The starting design was a 94-residue minibinder that laid two helices against its target, a pentapeptide repeat-containing protein from Chloroflexota.

Target sequence: MCYKIVNNYQTMNKEEKIVKLGKNYINDWIKKNPNKRFDLSNLSFEGVDFSGWRFSKSSFNNSKFINCDFSNSDLSEVSALGVDFTGSKFIKSALYRANLSRSICIDVNFENAWLYRCVFTNSKIINCNFHLAKIQKVRWPVGFRLD

Starting design: MSDKIDFDKILNDDDDLSEEDKVDKVIEAIVENLRKNPEAVLQSMKEFKEKGGKVKFTKDQKEFLKFFFKFYKDLLLPNISEEELEKALDNFLN

This is the structural model for those sequences.
Amino acid sequence: MCYKIVNNYQTMNKEEKIVKLGKNYINDWIKKNPNKRFDLSNLSFEGVDFSGWRFSKSSFNNSKFINCDFSNSDLSEVSALGVDFTGSKFIKSALYRANLSRSICIDVNFENAWLYRCVFTNSKIINCNFHLAKIQKVRWPVGFRLD
Amino acid sequence: MSDKIDFDKILNDDDDLSEEDKVDKVIEAIVENLRKNPEAVLQSMKEFKEKGGKVKFTKDQKEFLKFFFKFYKDLLLPNISEEELEKALDNFLN
């Protein structure tokens, strides 16, 4: 039994391990590594339920989160440079001071998200829902206008 | 003292910053330090208010801090009650 379980983890890629272990993996990591950023950079996730997860100060740099659910999660101070969030949801999530520079946000739902001081410099923002989002001091791409 | 947040220093450190920008630095310090030393964060908040300190938070900043502490309480502050946390936050935010 234990040998079989260990071998399964040895063959899983990092994305599969994170999804299988769930939010307690990150919770335990945060307690053990209070001064470090949890690294989710250069990864690819599709259709994953990340709702309620604690990502504060994590790095998402150059990752893809396609059709993922971050509703009711904390992404405060996340570094998400060059990230692709196409089709993802951030309903009632906290992105306070998150850096989404150069990101791709196509068909993204930010309804009721805390985007205060969030940075979208050089990002592509197409068909996104910002209804009731807290957008004070957001840095938008040049020429971007909210509907 | 080295484990604590000096809120008065943050609020008075840079005359070129707006009041709201200084308050944002207070929030940043709290978010940065809650993972490192959660009890020291609460103690710093308590001492600041005991000395008569006051920070002018916007409604959205208050809502964010209440969310942030509540969201992380069970992980980082398991030994205080929800009522103790709410009281400490209400005192600090108002």

Binder helix 2 presented acidic side chains to target K57, R97, R117 and K137. Helix 4 set the aromatics F64, F67, F68, F71 and Y72 against target loops carrying R54, D74 and W114. All structures and binding outcomes here were computed predictions, not measurements.

## Step 1: E63I

Binder E63, on helix 4, only grazed target W114 and K134. In the prediction, E63I appeared to compromise binding severely, so the start remained the current lead. The variant had no reliable placement on the target, and such faint original contacts do not explain so large a loss.

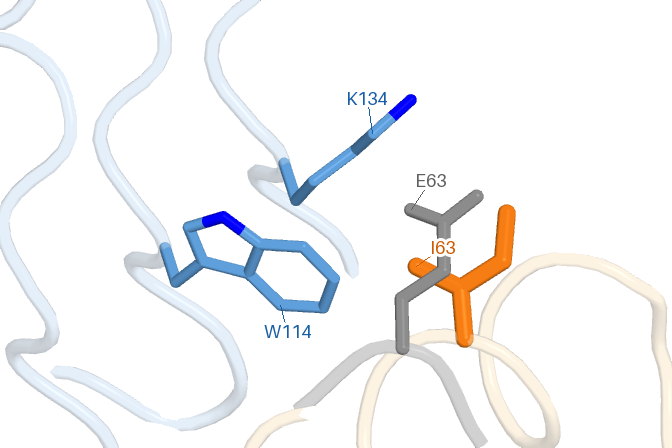
E63I beside target W114 and K134, with the old side chain gray, the new one orange and target residues blue. In every panel, a dashed line is a polar contact in that particular model; some don't hold up in repeat predictions, and the text doesn't count them.

## Step 2: Y72L

Binder Y72 rested against target R54 and D74 and hydrogen-bonded to the latter. The predicted effect of Y72L on binding was a large reduction. No dependable binding mode emerged, plausibly because leucine offers neither the ring nor the hydroxyl.

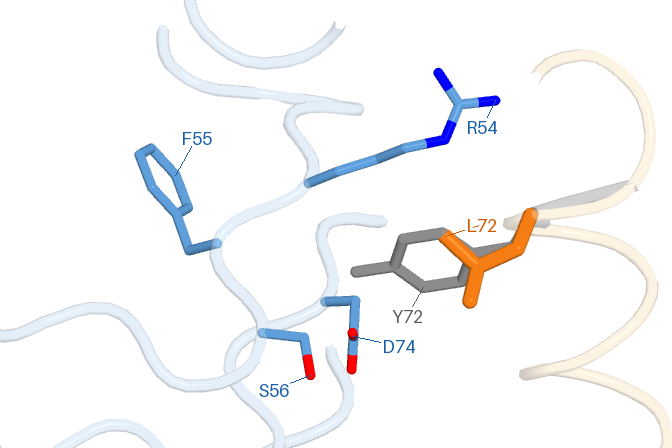
Y72L overlaid on the earlier design's pose, with target R54, S56 and D74.

## Step 3: F71R

Binder F71 nestled against target G52, W53, R54 and D74, with a backbone hydrogen bond to R54. Introducing F71R gave a steep decline in predicted binding. The complex became uncertain, perhaps because a flexible positive side chain replaced a flat ring right beside target R54.

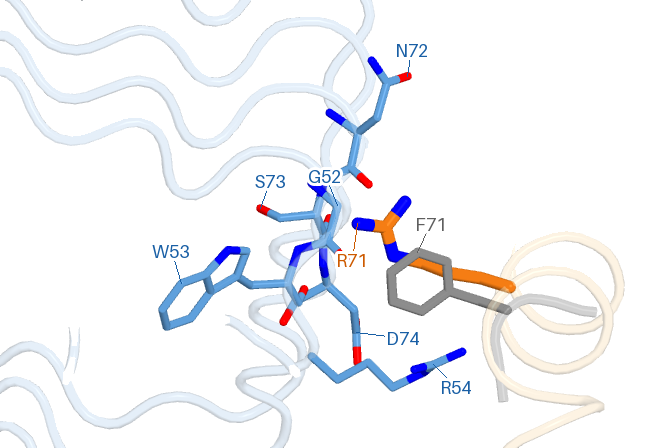
F71R overlaid on the earlier design's pose, with target G52, W53, R54 and D74.

## Step 4: I27V

Binder I27, on helix 2, leaned on target Y96. I27V was predicted to leave binding about the same and was not kept. Valine still reached Y96, suggesting that the extra carbon of isoleucine added little.

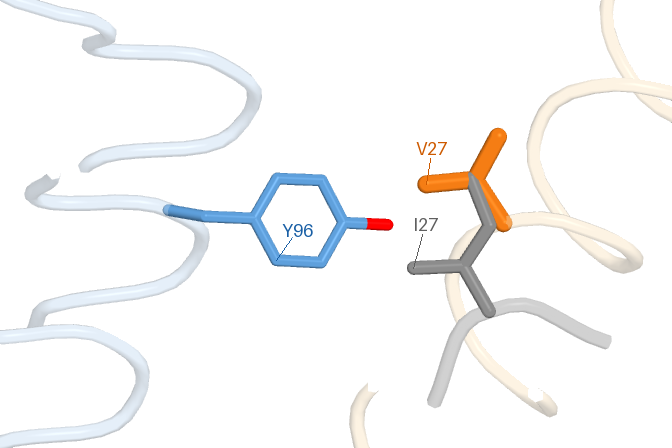
I27V beside target Y96.

## Step 5: E32S

Binder E32, on helix 2, formed a salt bridge with target K57 and lay near target E77. E32S versus the current lead came out stronger in predicted binding, and the mutation was carried forward. Serine made a backbone hydrogen bond to K57 and a hydrogen bond to E77. Turning repulsion between two acids into a favorable contact probably outweighed the lost salt bridge.

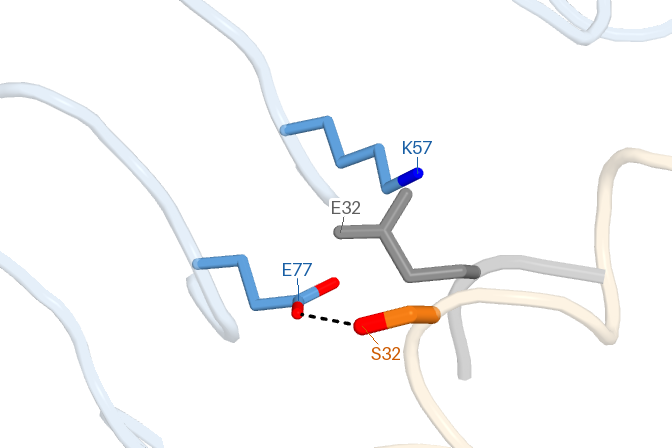
E32S with target K57 and E77.

## Step 6: E28D

Binder E28 lay against target R97 in a salt bridge and made a backbone hydrogen bond to target Y96. As modelled, E28D appeared to compromise binding. Aspartate still engaged both residues and also paired with target R117, but binder D24 lost its own bridge to R117 and binder S32 lost both hydrogen bonds. The shorter acid may have made its contacts at its neighbors' expense.

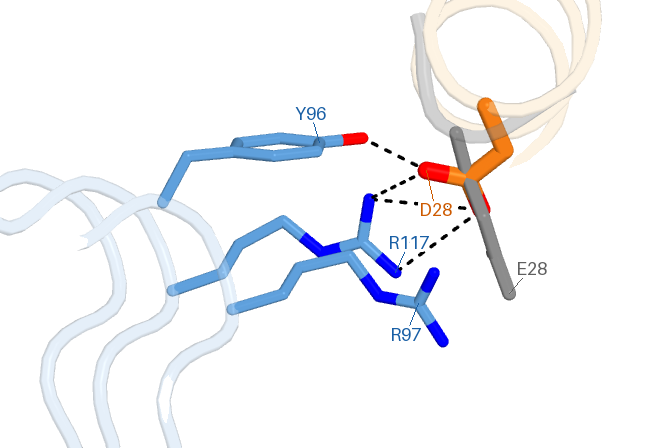
E28D with target Y96, R97 and R117.

## Step 7: R35Q

Binder R35, on helix 2, touched target I30 and hydrogen-bonded to the target backbone at N33, P34, K36 and S56. The computed effect of R35Q was a reduction in binding. Glutamine kept only the I30 contact, probably lacking the reach and multiple donors that let arginine gather several backbone carbonyls.

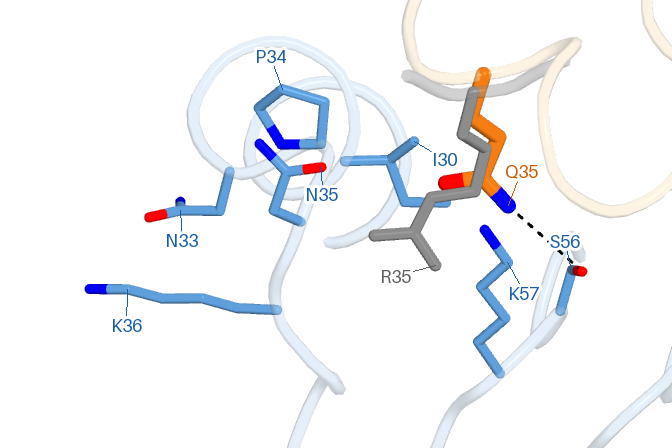
R35Q with target I30, N33, P34, K36 and S56.

## Step 8: F71I

In the current lead, binder F71 touched target S73 as well as G52, W53, R54 and D74. Introducing F71I brought a sharp decline in expected binding. The variant could not be placed with confidence, which suggests that hydrophobicity alone was not enough here.

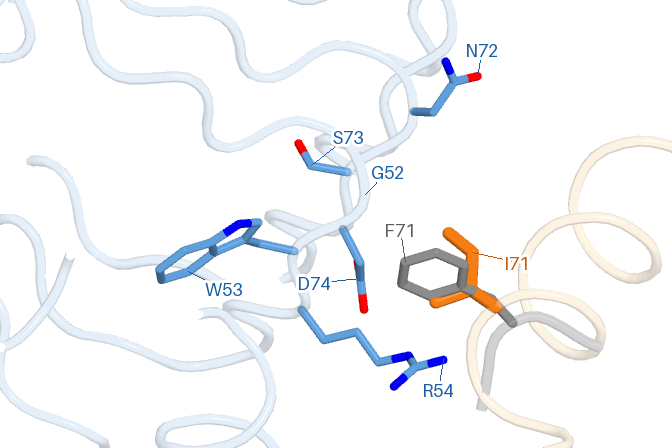
F71I with target G52, W53, R54, S73 and D74.

## Step 9: F71V

F71V put a smaller branched side chain where the binder's ring had met that same patch around target R54. It was predicted to make a far poorer binder. There was no trustworthy bound arrangement, and together with arginine and isoleucine this points to a need for a broad, flat ring.

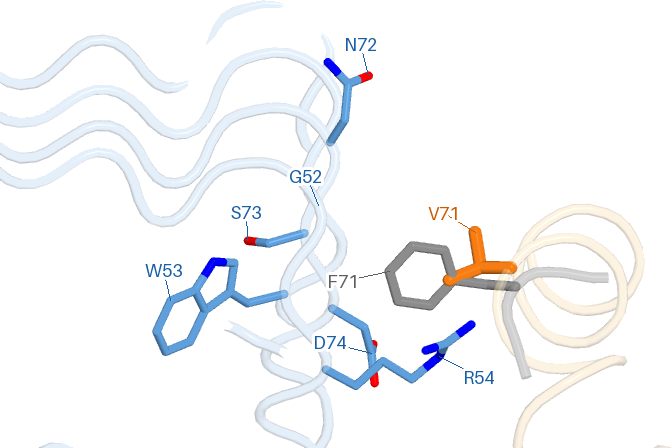
F71V overlaid on the earlier design's pose, with target G52, W53, R54 and D74.

## Step 10: F64N

Binder F64, on helix 4, sat against target A94, Y96 and W114. F64N versus the current lead was far weaker in computed binding. No convincing complex formed, likely because a small polar amide is a poor partner for this largely aromatic surface.

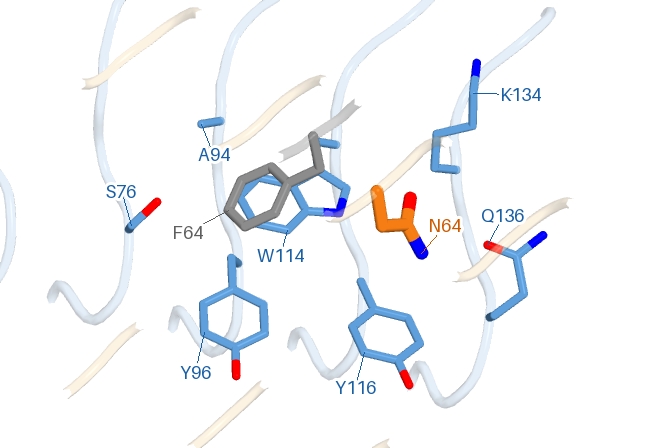
F64N with target A94, Y96 and W114.

## Step 11: F64L

F64L replaced the same binder ring, which had touched target A94, Y96 and W114, with an aliphatic side chain. According to the prediction, it compromised binding heavily. Leucine reached Y96 and W114 but not A94, and helix 2 contacts shifted: binder E28 and S32 lost backbone hydrogen bonds, while E20, D24 and R35 gained polar contacts. Phenylalanine's size and shape may have helped seat both helices.

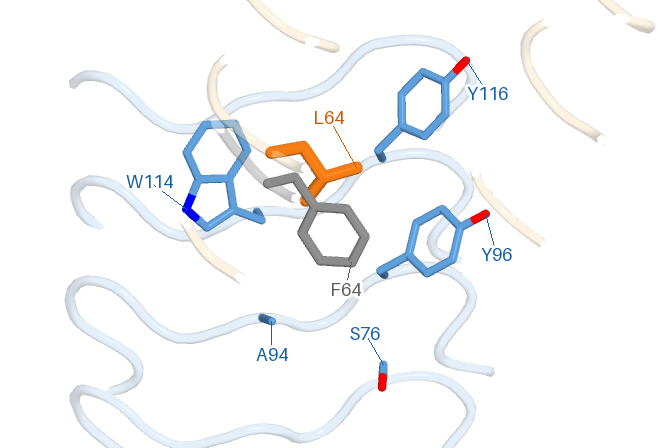
F64L with target A94, Y96 and W114.

## Step 12: I27F

Binder I27 had target Y96 as its only partner. The modelled effect of I27F was a large reduction in binding. The ring lay on target Y116 instead, binder E28 lost some contacts with target Y96 and R97, and binder F67 left target W114. Since valine was tolerated, excess bulk is the likely cause.

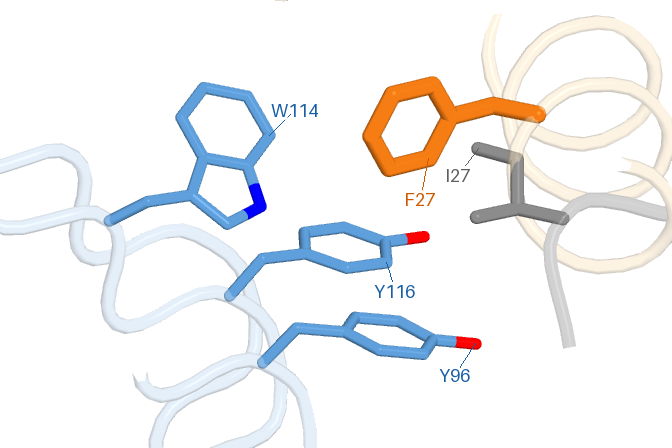
I27F with target Y96, W114 and Y116.

## Step 13: D74E

The binder's own D74, on helix 4, made no consistent contact with the target. Introducing D74E produced a major decline in predicted binding. The binder's placement became unreliable, and the contacts offer no explanation.

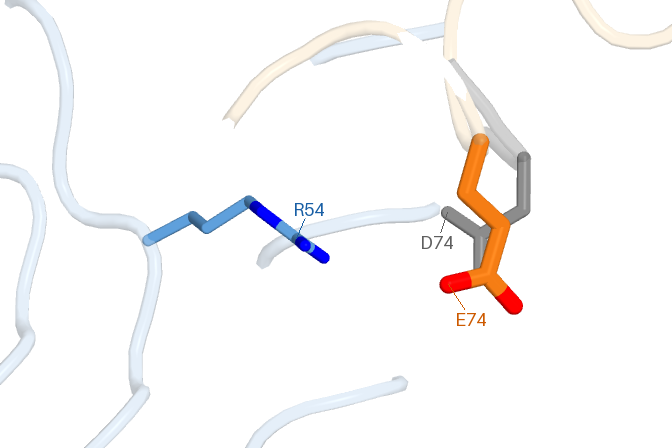
Binder D74E with target R54.

## Step 14: F68K

Binder F68, on helix 4, rested on target D74. F68K was predicted to make a better binder, and it joined E32S in the current lead. Lysine kept that packing and added a salt bridge to D74, while binder Y72 gained a hydrogen bond to target S56. A long side chain with a positive tip probably suited the carboxylate better than a nonpolar ring did.

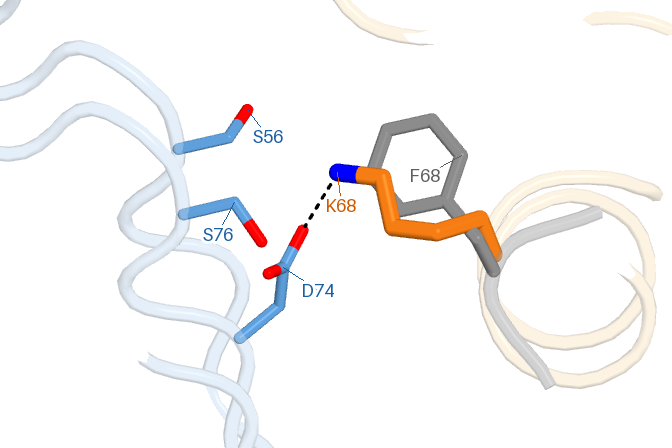
F68K with target S56, D74 and S76.

## Step 15: K68N

Binder K68 now lay against target D74 and paired with its charge. K68N versus the current lead was far weaker in modelled binding. Asparagine held no lasting target contact, presumably being too short to pack there and lacking the charge for a salt bridge.

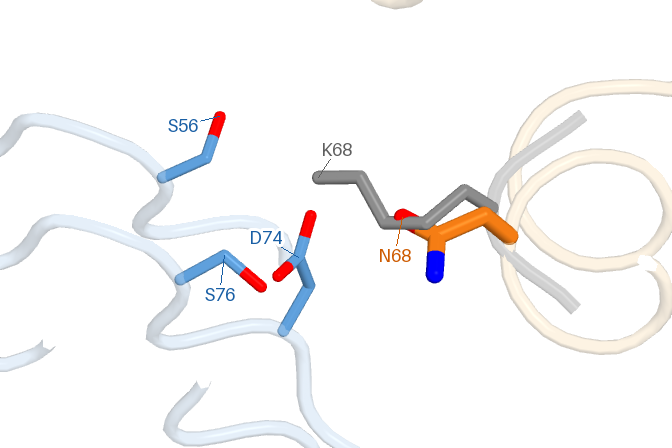
K68N with target S56, D74 and S76.

## Step 16: K68Y

K68Y put a ring in place of the binder lysine that bridged to target D74. The prediction indicated that it compromised binding. Tyrosine touched D74 without a salt bridge, and binder Y72 lost its bond to target S56. Across the variants at this position, packing seemed useful, and packing with a positive charge more so.

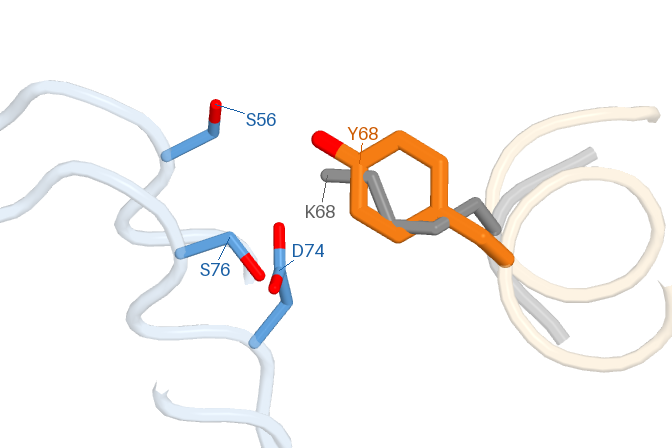
K68Y with target S56, D74 and S76.

## Step 17: D24W

Binder D24, on helix 2, touched and hydrogen-bonded to target Y116 and formed salt bridges with target R117 and K137. The expected effect of D24W was a reduction in binding. Tryptophan lay against target Y96 and Y116 but gave up those polar contacts, and binder I27 lost touch with Y96. The added aromatic surface apparently could not repay the lost charge pairing.

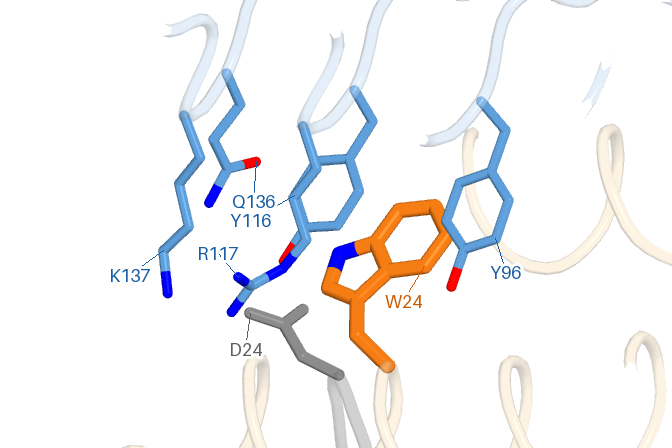
D24W with target Y96, Y116, R117 and K137.

## What this target wants

The best design of the series carried E32S and F68K, and its predicted binding was far better than that of the start, with a confidently modelled interface.

Final design: MSDKIDFDKILNDDDDLSEEDKVDKVIEAIVSNLRKNPEAVLQSMKEFKEKGGKVKFTKDQKEFLKFKFKFYKDLLLPNISEEELEKALDNFLN

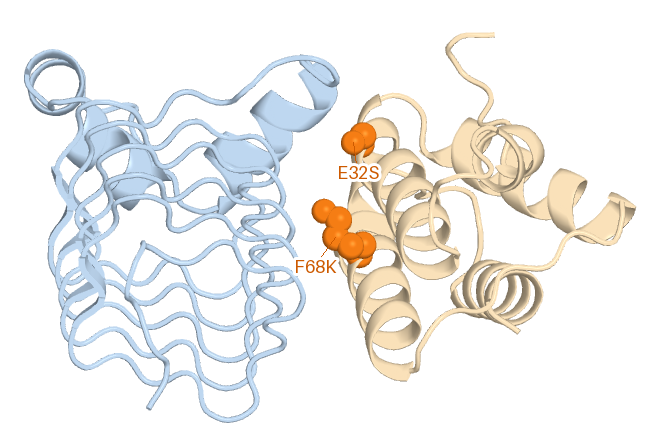
The final complex, with the target pale blue, the binder pale orange and the side chains changed by E32S and F68K as orange spheres.

On binder helix 4, the predictions favored aromatic anchors: F64 against target Y96 and W114, F71 on the loop around target R54, and Y72 hydrogen-bonded to target D74. Beside them, lysine at 68 best matched that same target acid.

On binder helix 2, they favored aspartate at 24 and glutamate at 28 facing the target's basic residues, and a compact hydrophobic side chain at 27. Position 32 did better with a small neutral hydrogen-bonding group near target E77, and position 35 with arginine to reach the target backbone.

They argued against replacing the rings at binder 64, 71 or 72 with nonaromatic side chains, adding bulk at 24 or 27, shortening 28, 35 or 68, and placing an acid beside target E77. They also favored leaving binder E63 and D74 alone, since having few target contacts did not make a position safe to mutate.